The starting design is a 123-residue nanobody (VHH) that sits with all three CDRs against a mostly helical patch of its target, a bacterial polymerase nucleotidyl transferase domain-containing protein.

Target: MSSETRRDEVLAILQQFKDRRGERYGITRIGLFGSVARGDSGPDSDIDVVYETDAPNLFRASHMRQELEEWMGCHVDVIRLRARMNPRLKARIQNEARYVT

Starting binder: QVQLVETGGGLVQAGGSLRLSCAASGSTSRLLYMGWFRQAPGKEREFVATIFLLGDTSYYADSVKGRFTISRDNGKNMVYLQMHSLKPEDTAIYYCAASNRLGRDWSARPSYWGQGTQVTVSS

Numbering is sequential along each chain, not by an antibody scheme. Binder Leu32, Tyr33, Phe52, Leu54 and Tyr59 line the target helix carrying Thr5, Glu9, Ala12, Ile13 and Gln16, while CDR3 reaches target Met1, Pro43, Met72 and Gly73. All structures and binding effects here come from computation, not experiment.

## Variant 1: position 30

The first mutation, p.Arg30Pro, replaces a CDR1 arginine that forms a salt bridge with target Glu70 and rests on Trp71. With this change, the complex is predicted to form less readily. Proline keeps the Trp71 contact, but the salt bridge goes, probably explaining part of the loss. Binder Tyr59 also leaves target Thr5.

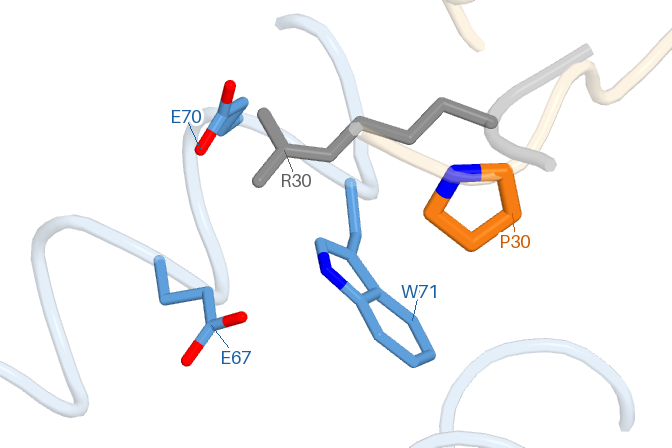
p.Arg30Pro, with the old side chain gray, the new one orange, and target Glu67, Glu70 and Trp71 blue. Only one of the repeated predictions is pictured each time, with dashes for its possible hydrogen bonds; only those that persist from model to model count as bonds in the text.

## Variant 2: position 102

In CDR3, Leu102 touches target Ile13 and Met72, with a backbone-to-backbone hydrogen bond to the latter. When p.Leu102Met is introduced, the modelled complex is about as tight as before. Methionine adds target Arg6 and Val10, and the backbone bond moves to Trp71, but binder Arg101 loses target Gly73. These changes may cancel out.

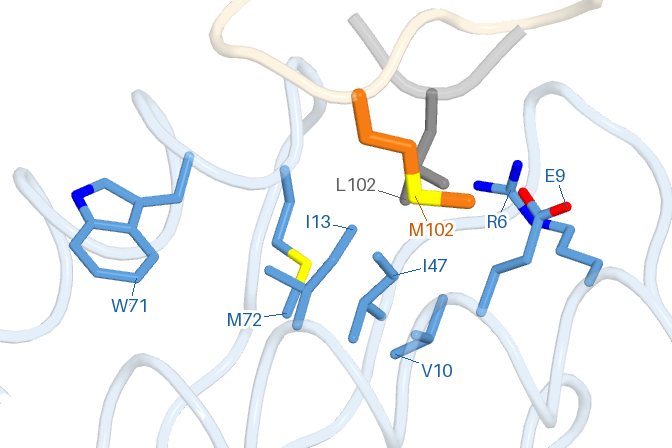
p.Leu102Met among target Arg6, Val10, Ile13, Trp71 and Met72.

## Variant 3: position 104

Next, p.Arg104Val shortens a CDR3 side chain lying against target Pro43. Predicted binding is essentially flat, so the starting design stays. Valine touches target Met1 and Arg6 as well as Pro43, suggesting that the charge is dispensable at this stage.

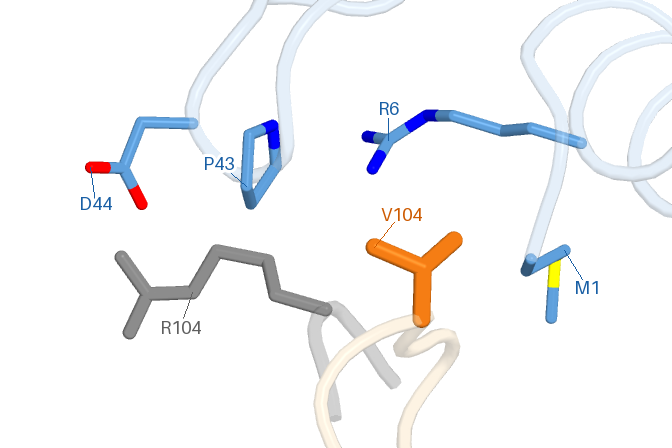
p.Arg104Val near target Met1, Arg6, Pro43 and Asp44.

## Variant 4: position 52

In CDR2, Phe52 lies against target Glu9 and Ala12. The computed outcome of p.Phe52Met is a large loss of binding. No reliable pose emerges, but a flexible chain may be a poor substitute for a broad, rigid ring against the helix.

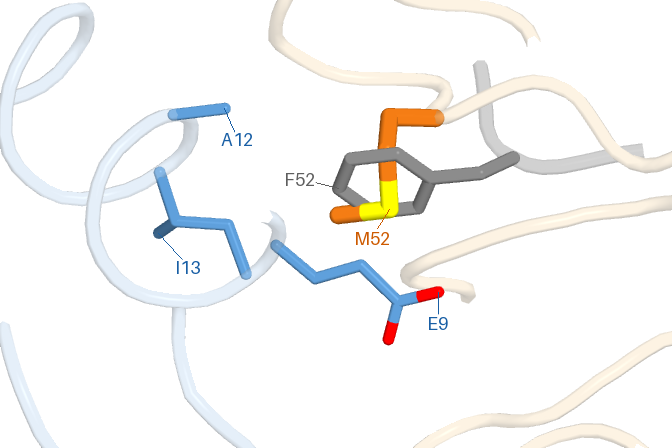
p.Phe52Met beside target Glu9, Ala12 and Ile13.

## Variant 5: position 102

Mutation p.Leu102Arg puts a positive charge where leucine meets target Ile13 and Met72. Predicted binding improves, making this the best design so far.

Arginine keeps both contacts, adds target Val10 and pairs its backbone with Trp71, although it approaches the like-charged Arg6. Methionine made similar contacts to no benefit, so the difference may be arginine's additional hydrogen bond to the Met72 backbone. That residue ends a helix, where free carbonyls tend to welcome a positive donor. Binder Ser29 also gains a backbone hydrogen bond to target Arg20, while binder Arg101 again loses target Gly73.

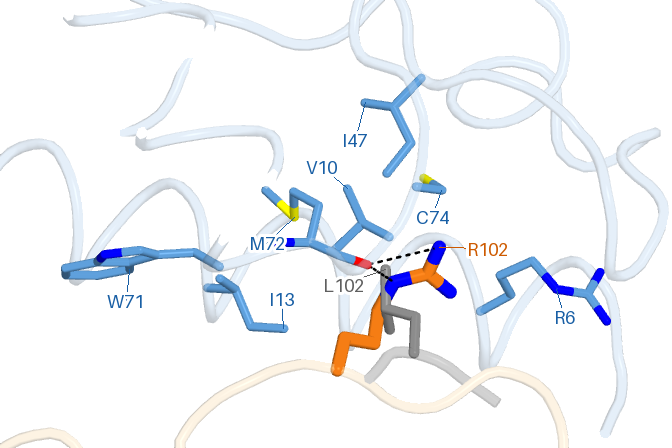
p.Leu102Arg among target Arg6, Val10, Ile13, Trp71 and Met72.

## Variant 6: position 55

Gly55 in CDR2 has no persistent target contact. With p.Gly55Leu in place, the nanobody is expected to bind better, and the mutation is carried forward alongside Arg102. Leucine reaches target Asp8 and Ala12, probably helping by covering helix surface that glycine leaves exposed.

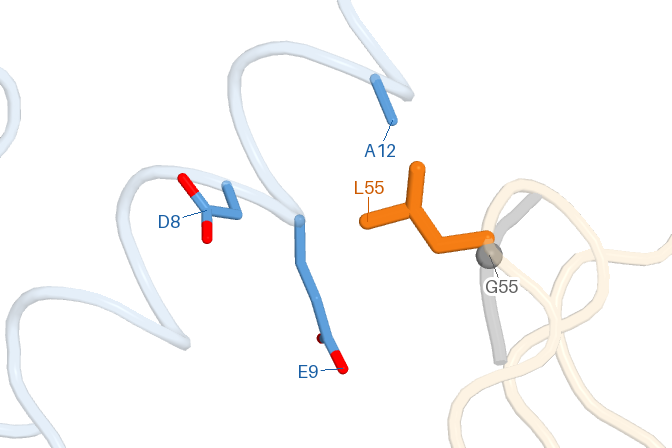
p.Gly55Leu beside target Asp8, Glu9 and Ala12.

## Variant 7: position 32

Leu32 in CDR1 rests on target Ile13. If the binder undergoes p.Leu32Thr, the complex is predicted to form far less readily. The variant cannot be placed with confidence. Threonine is shorter and more polar, so it likely covers the isoleucine poorly.

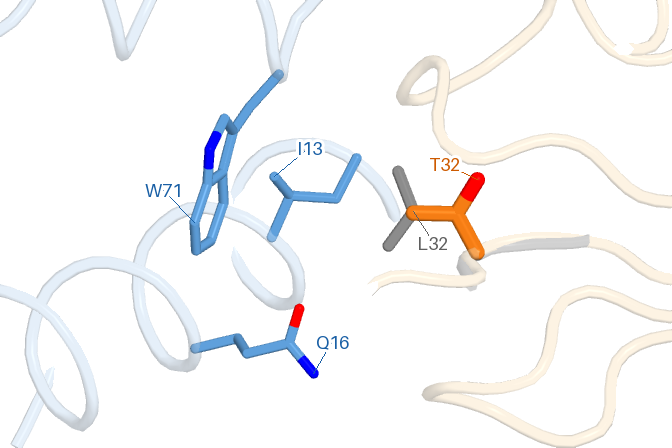
p.Leu32Thr laid onto the earlier design's pose, with target Ile13, Gln16 and Trp71.

## Variant 8: position 59

Tyr59 in CDR2 touches target Thr5 and hydrogen-bonds to Glu9. When p.Tyr59Lys is introduced, the modelled complex is weaker. Lysine only grazes target Met1, and binder Trp106 loses its contact with that residue. You might expect a salt bridge to target Glu9, but none appears, so placement seems to matter more than charge.

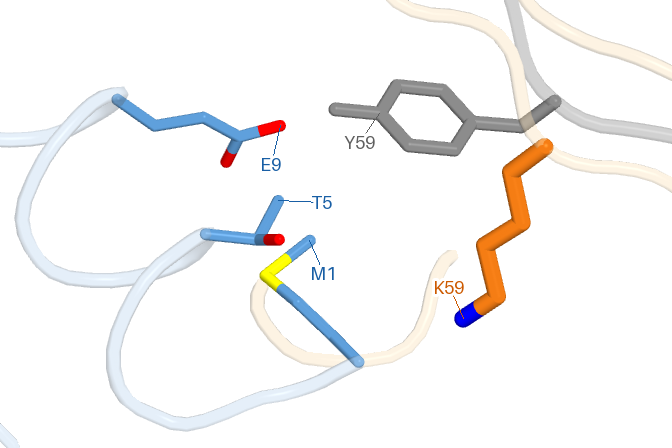
p.Tyr59Lys near target Met1, Thr5 and Glu9.

## Variant 9: position 59

Mutation p.Tyr59Trp offers a different aromatic to the tyrosine's partners, target Thr5 and Glu9. Predicted binding is sharply down against the best design so far. There is no dependable pose to inspect, but the extra bulk and missing hydroxyl are both plausible causes.

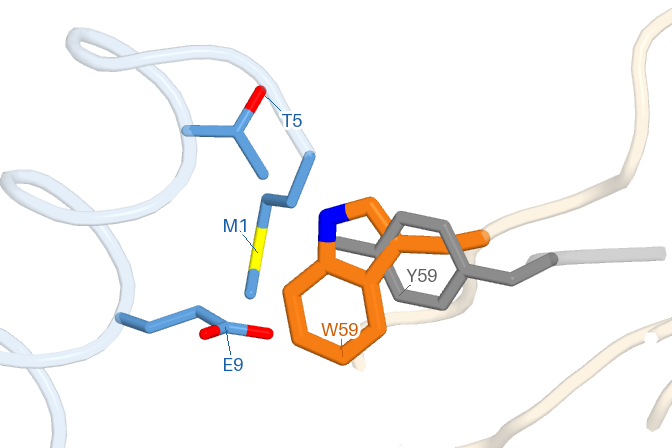
p.Tyr59Trp near target Met1, Thr5 and Glu9.

## Variant 10: position 54

Leu54 in CDR2 spans target Ala12, Ile13 and Gln16. The predicted outcome of p.Leu54Pro is a loss of binding. Proline merely brushes Ala12 and Gln16 and misses Ile13, which suggests that it lacks the reach.

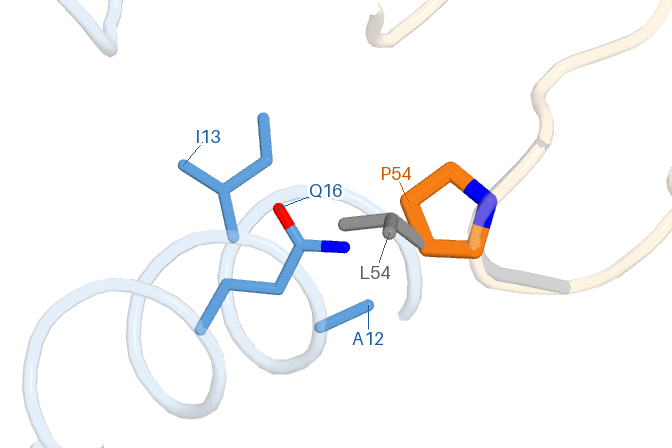
p.Leu54Pro beside target Ala12, Ile13 and Gln16.

## Variant 11: position 32

Mutation p.Leu32Glu swaps the leucine on target Ile13 for an acid. Computed binding suffers badly, and no convincing pose is found. Burying a carboxylate against a hydrocarbon is costly, so this result, like threonine's, points to a need for nonpolar contact.

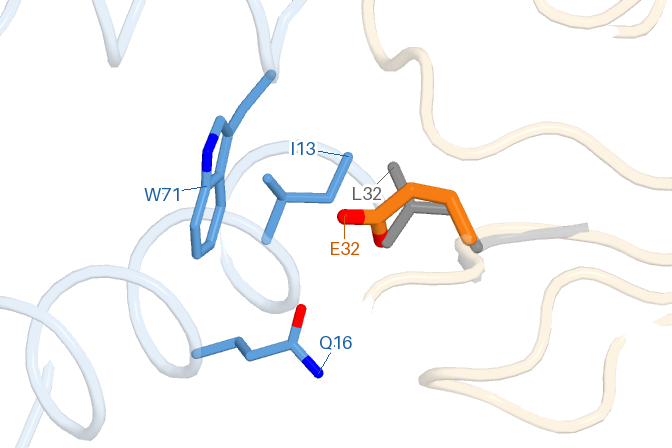
p.Leu32Glu overlaid on the earlier design's pose, with target Ile13, Gln16 and Trp71.

## Variant 12: position 54

Here p.Leu54His replaces the leucine covering target Ala12, Ile13 and Gln16. With histidine in place, the nanobody is expected to bind much worse. Its placement is uncertain, but a flat, polar ring probably fits this largely nonpolar spot poorly.

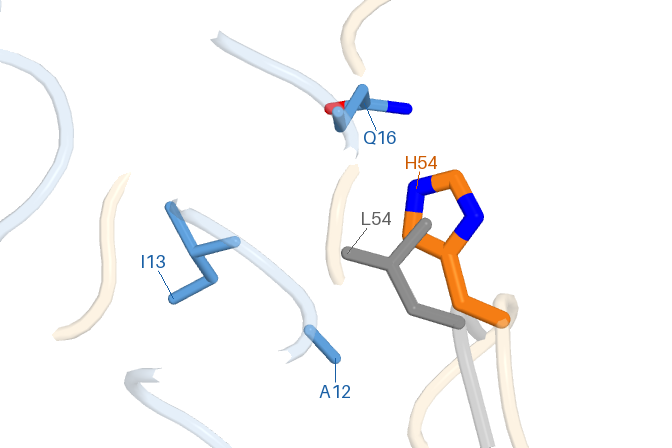
p.Leu54His laid onto the earlier design's pose, with target Ala12, Ile13 and Gln16.

## Variant 13: position 102

Binder Arg102 contacts target Val10, Ile13, Trp71 and Met72, close to the positive Arg6. If p.Arg102Asp reverses its charge, the complex is predicted to form far less readily. No trustworthy pose results. Any attraction to target Arg6 is apparently outweighed, perhaps because aspartate has neither arginine's length nor its side-chain hydrogen bond donors.

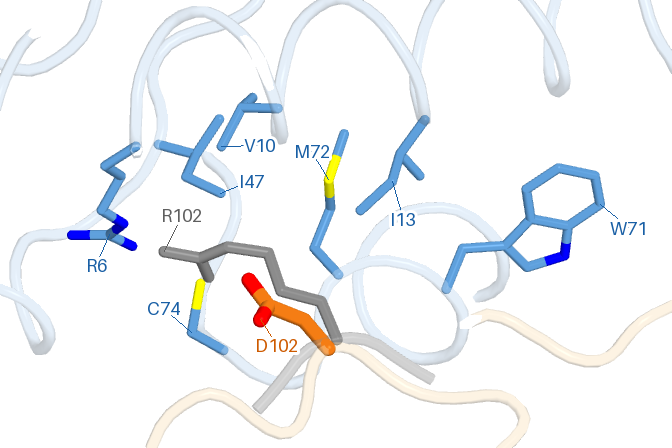
p.Arg102Asp among target Arg6, Val10, Ile13, Trp71 and Met72.

## Variant 14: position 106

Trp106 in CDR3 leans on target Met1. When p.Trp106Pro is introduced, the modelled complex is tighter, so Pro106 joins Arg102 and Leu55 in the best design so far. Proline still touches target Met1, and binder Tyr59 now does too. That small change hardly explains the gain, though proline may also steady the loop.

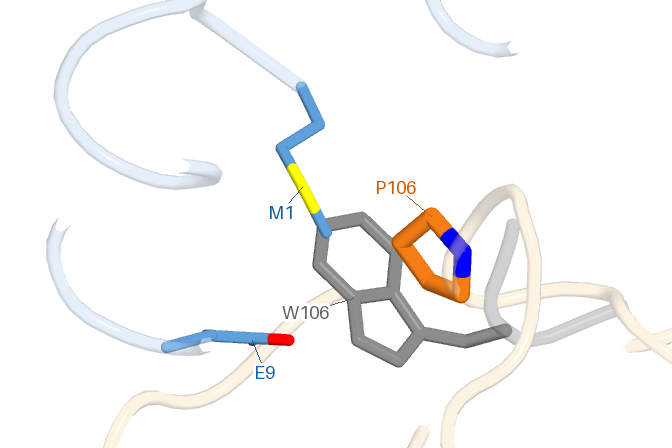
p.Trp106Pro near target Met1 and Glu9.

## Variant 15: position 52

Mutation p.Phe52Arg replaces a ring that by now covers target Glu9, Ala12 and Ile13. Predicted binding is far below that of the best design so far, with no well-defined pose. Arginine could in principle pair with Glu9, but taken with the methionine result, this suggests that the ring's shape matters more.

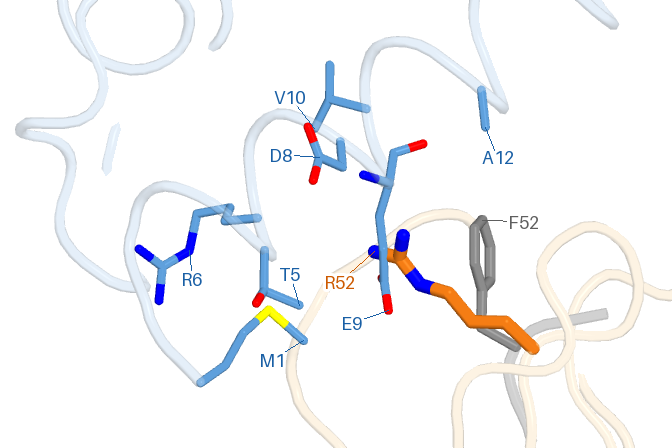
p.Phe52Arg overlaid on the earlier design's pose, with target residues including Asp8, Glu9 and Ala12.

## Variant 16: position 102

Mutation p.Arg102Leu restores the original residue where arginine engages target Val10, Ile13, Trp71 and Met72. The computed outcome is a large loss of binding. Leucine manages only Ile13 and a backbone hydrogen bond with Met72.

Elsewhere, binder Ser29 loses target Arg20, binder Phe52 loses target Ala12, and binder Arg104 loses a salt bridge it had acquired with target Asp44. Arg102 may therefore help seat the whole interface.

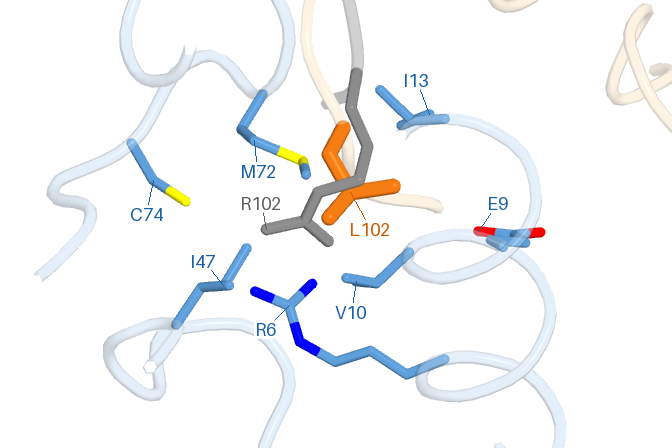
p.Arg102Leu among target Arg6, Val10, Ile13 and Met72.

## Variant 17: position 54

Mutation p.Leu54Val trims the side chain on target Ala12, Ile13 and Gln16 by one carbon. Predicted binding suffers greatly. Valine keeps Ala12 and Gln16 but, like proline, misses Ile13, so being hydrophobic seems insufficient without leucine's reach.

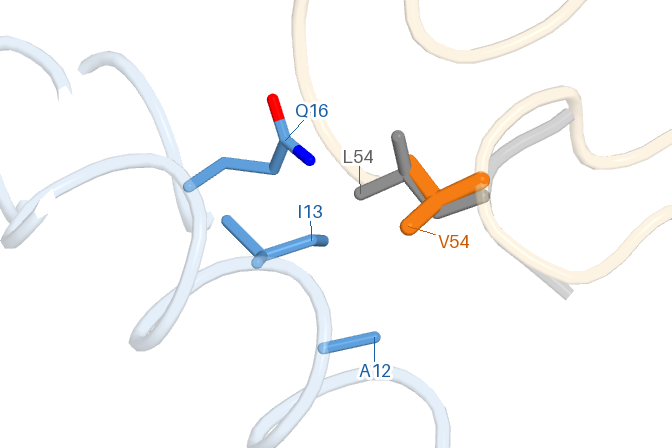
p.Leu54Val beside target Ala12, Ile13 and Gln16.

## Variant 18: position 59

Binder Tyr59 now touches target Met1 and Thr5 while hydrogen-bonding to Glu9. With p.Tyr59Thr in place, the nanobody is expected to bind much worse. Threonine makes no lasting contact, and binder Pro106 loses target Met1. A hydroxyl apparently helps only with the ring to hold it out toward the target.

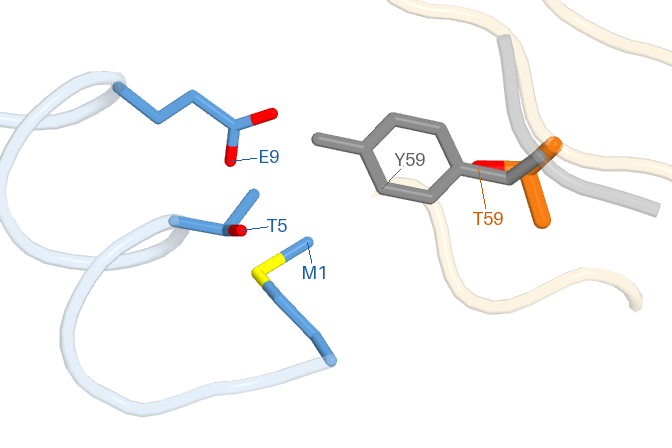
p.Tyr59Thr near target Met1, Thr5 and Glu9.

## The resulting design and what the target favors

The best design overall is p.Gly55Leu + p.Leu102Arg + p.Trp106Pro. It is predicted to bind far better than the start, with a confidently modelled interface.

Final binder: QVQLVETGGGLVQAGGSLRLSCAASGSTSRLLYMGWFRQAPGKEREFVATIFLLLDTSYYADSVKGRFTISRDNGKNMVYLQMHSLKPEDTAIYYCAASNRRGRDPSARPSYWGQGTQVTVSS

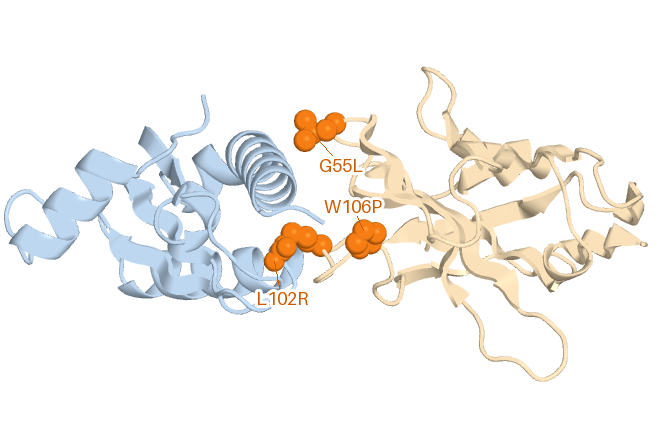
The whole final complex, with the target pale blue, the binder pale orange, and side chains that differ from the start as orange spheres.

The predictions favor close nonpolar coverage of the target helix around Ala12 and Ile13. On the binder, that means leucine at 32 and 54, phenylalanine at 52, and a leucine at 55 to extend the patch. Target Glu9 takes hydrogen bonds from binder Tyr59, which outperforms every replacement tried, and Tyr33, which is never varied.

In CDR3, they favor arginine at 102, long enough to lie along target Val10 and Ile13 and able to donate a hydrogen bond to the Met72 backbone. Proline is preferred over tryptophan at binder position 106, while 104 tolerates valine, at least in the starting design.

By the same predictions, avoid shorter or polar side chains at binder positions 32 and 54, loss of the ring at 52, and proline at 30. Be wary of choosing a charge just because its opposite is nearby: binder Lys59, Arg52 and Asp102 all look complementary on paper, and all lower the predicted binding.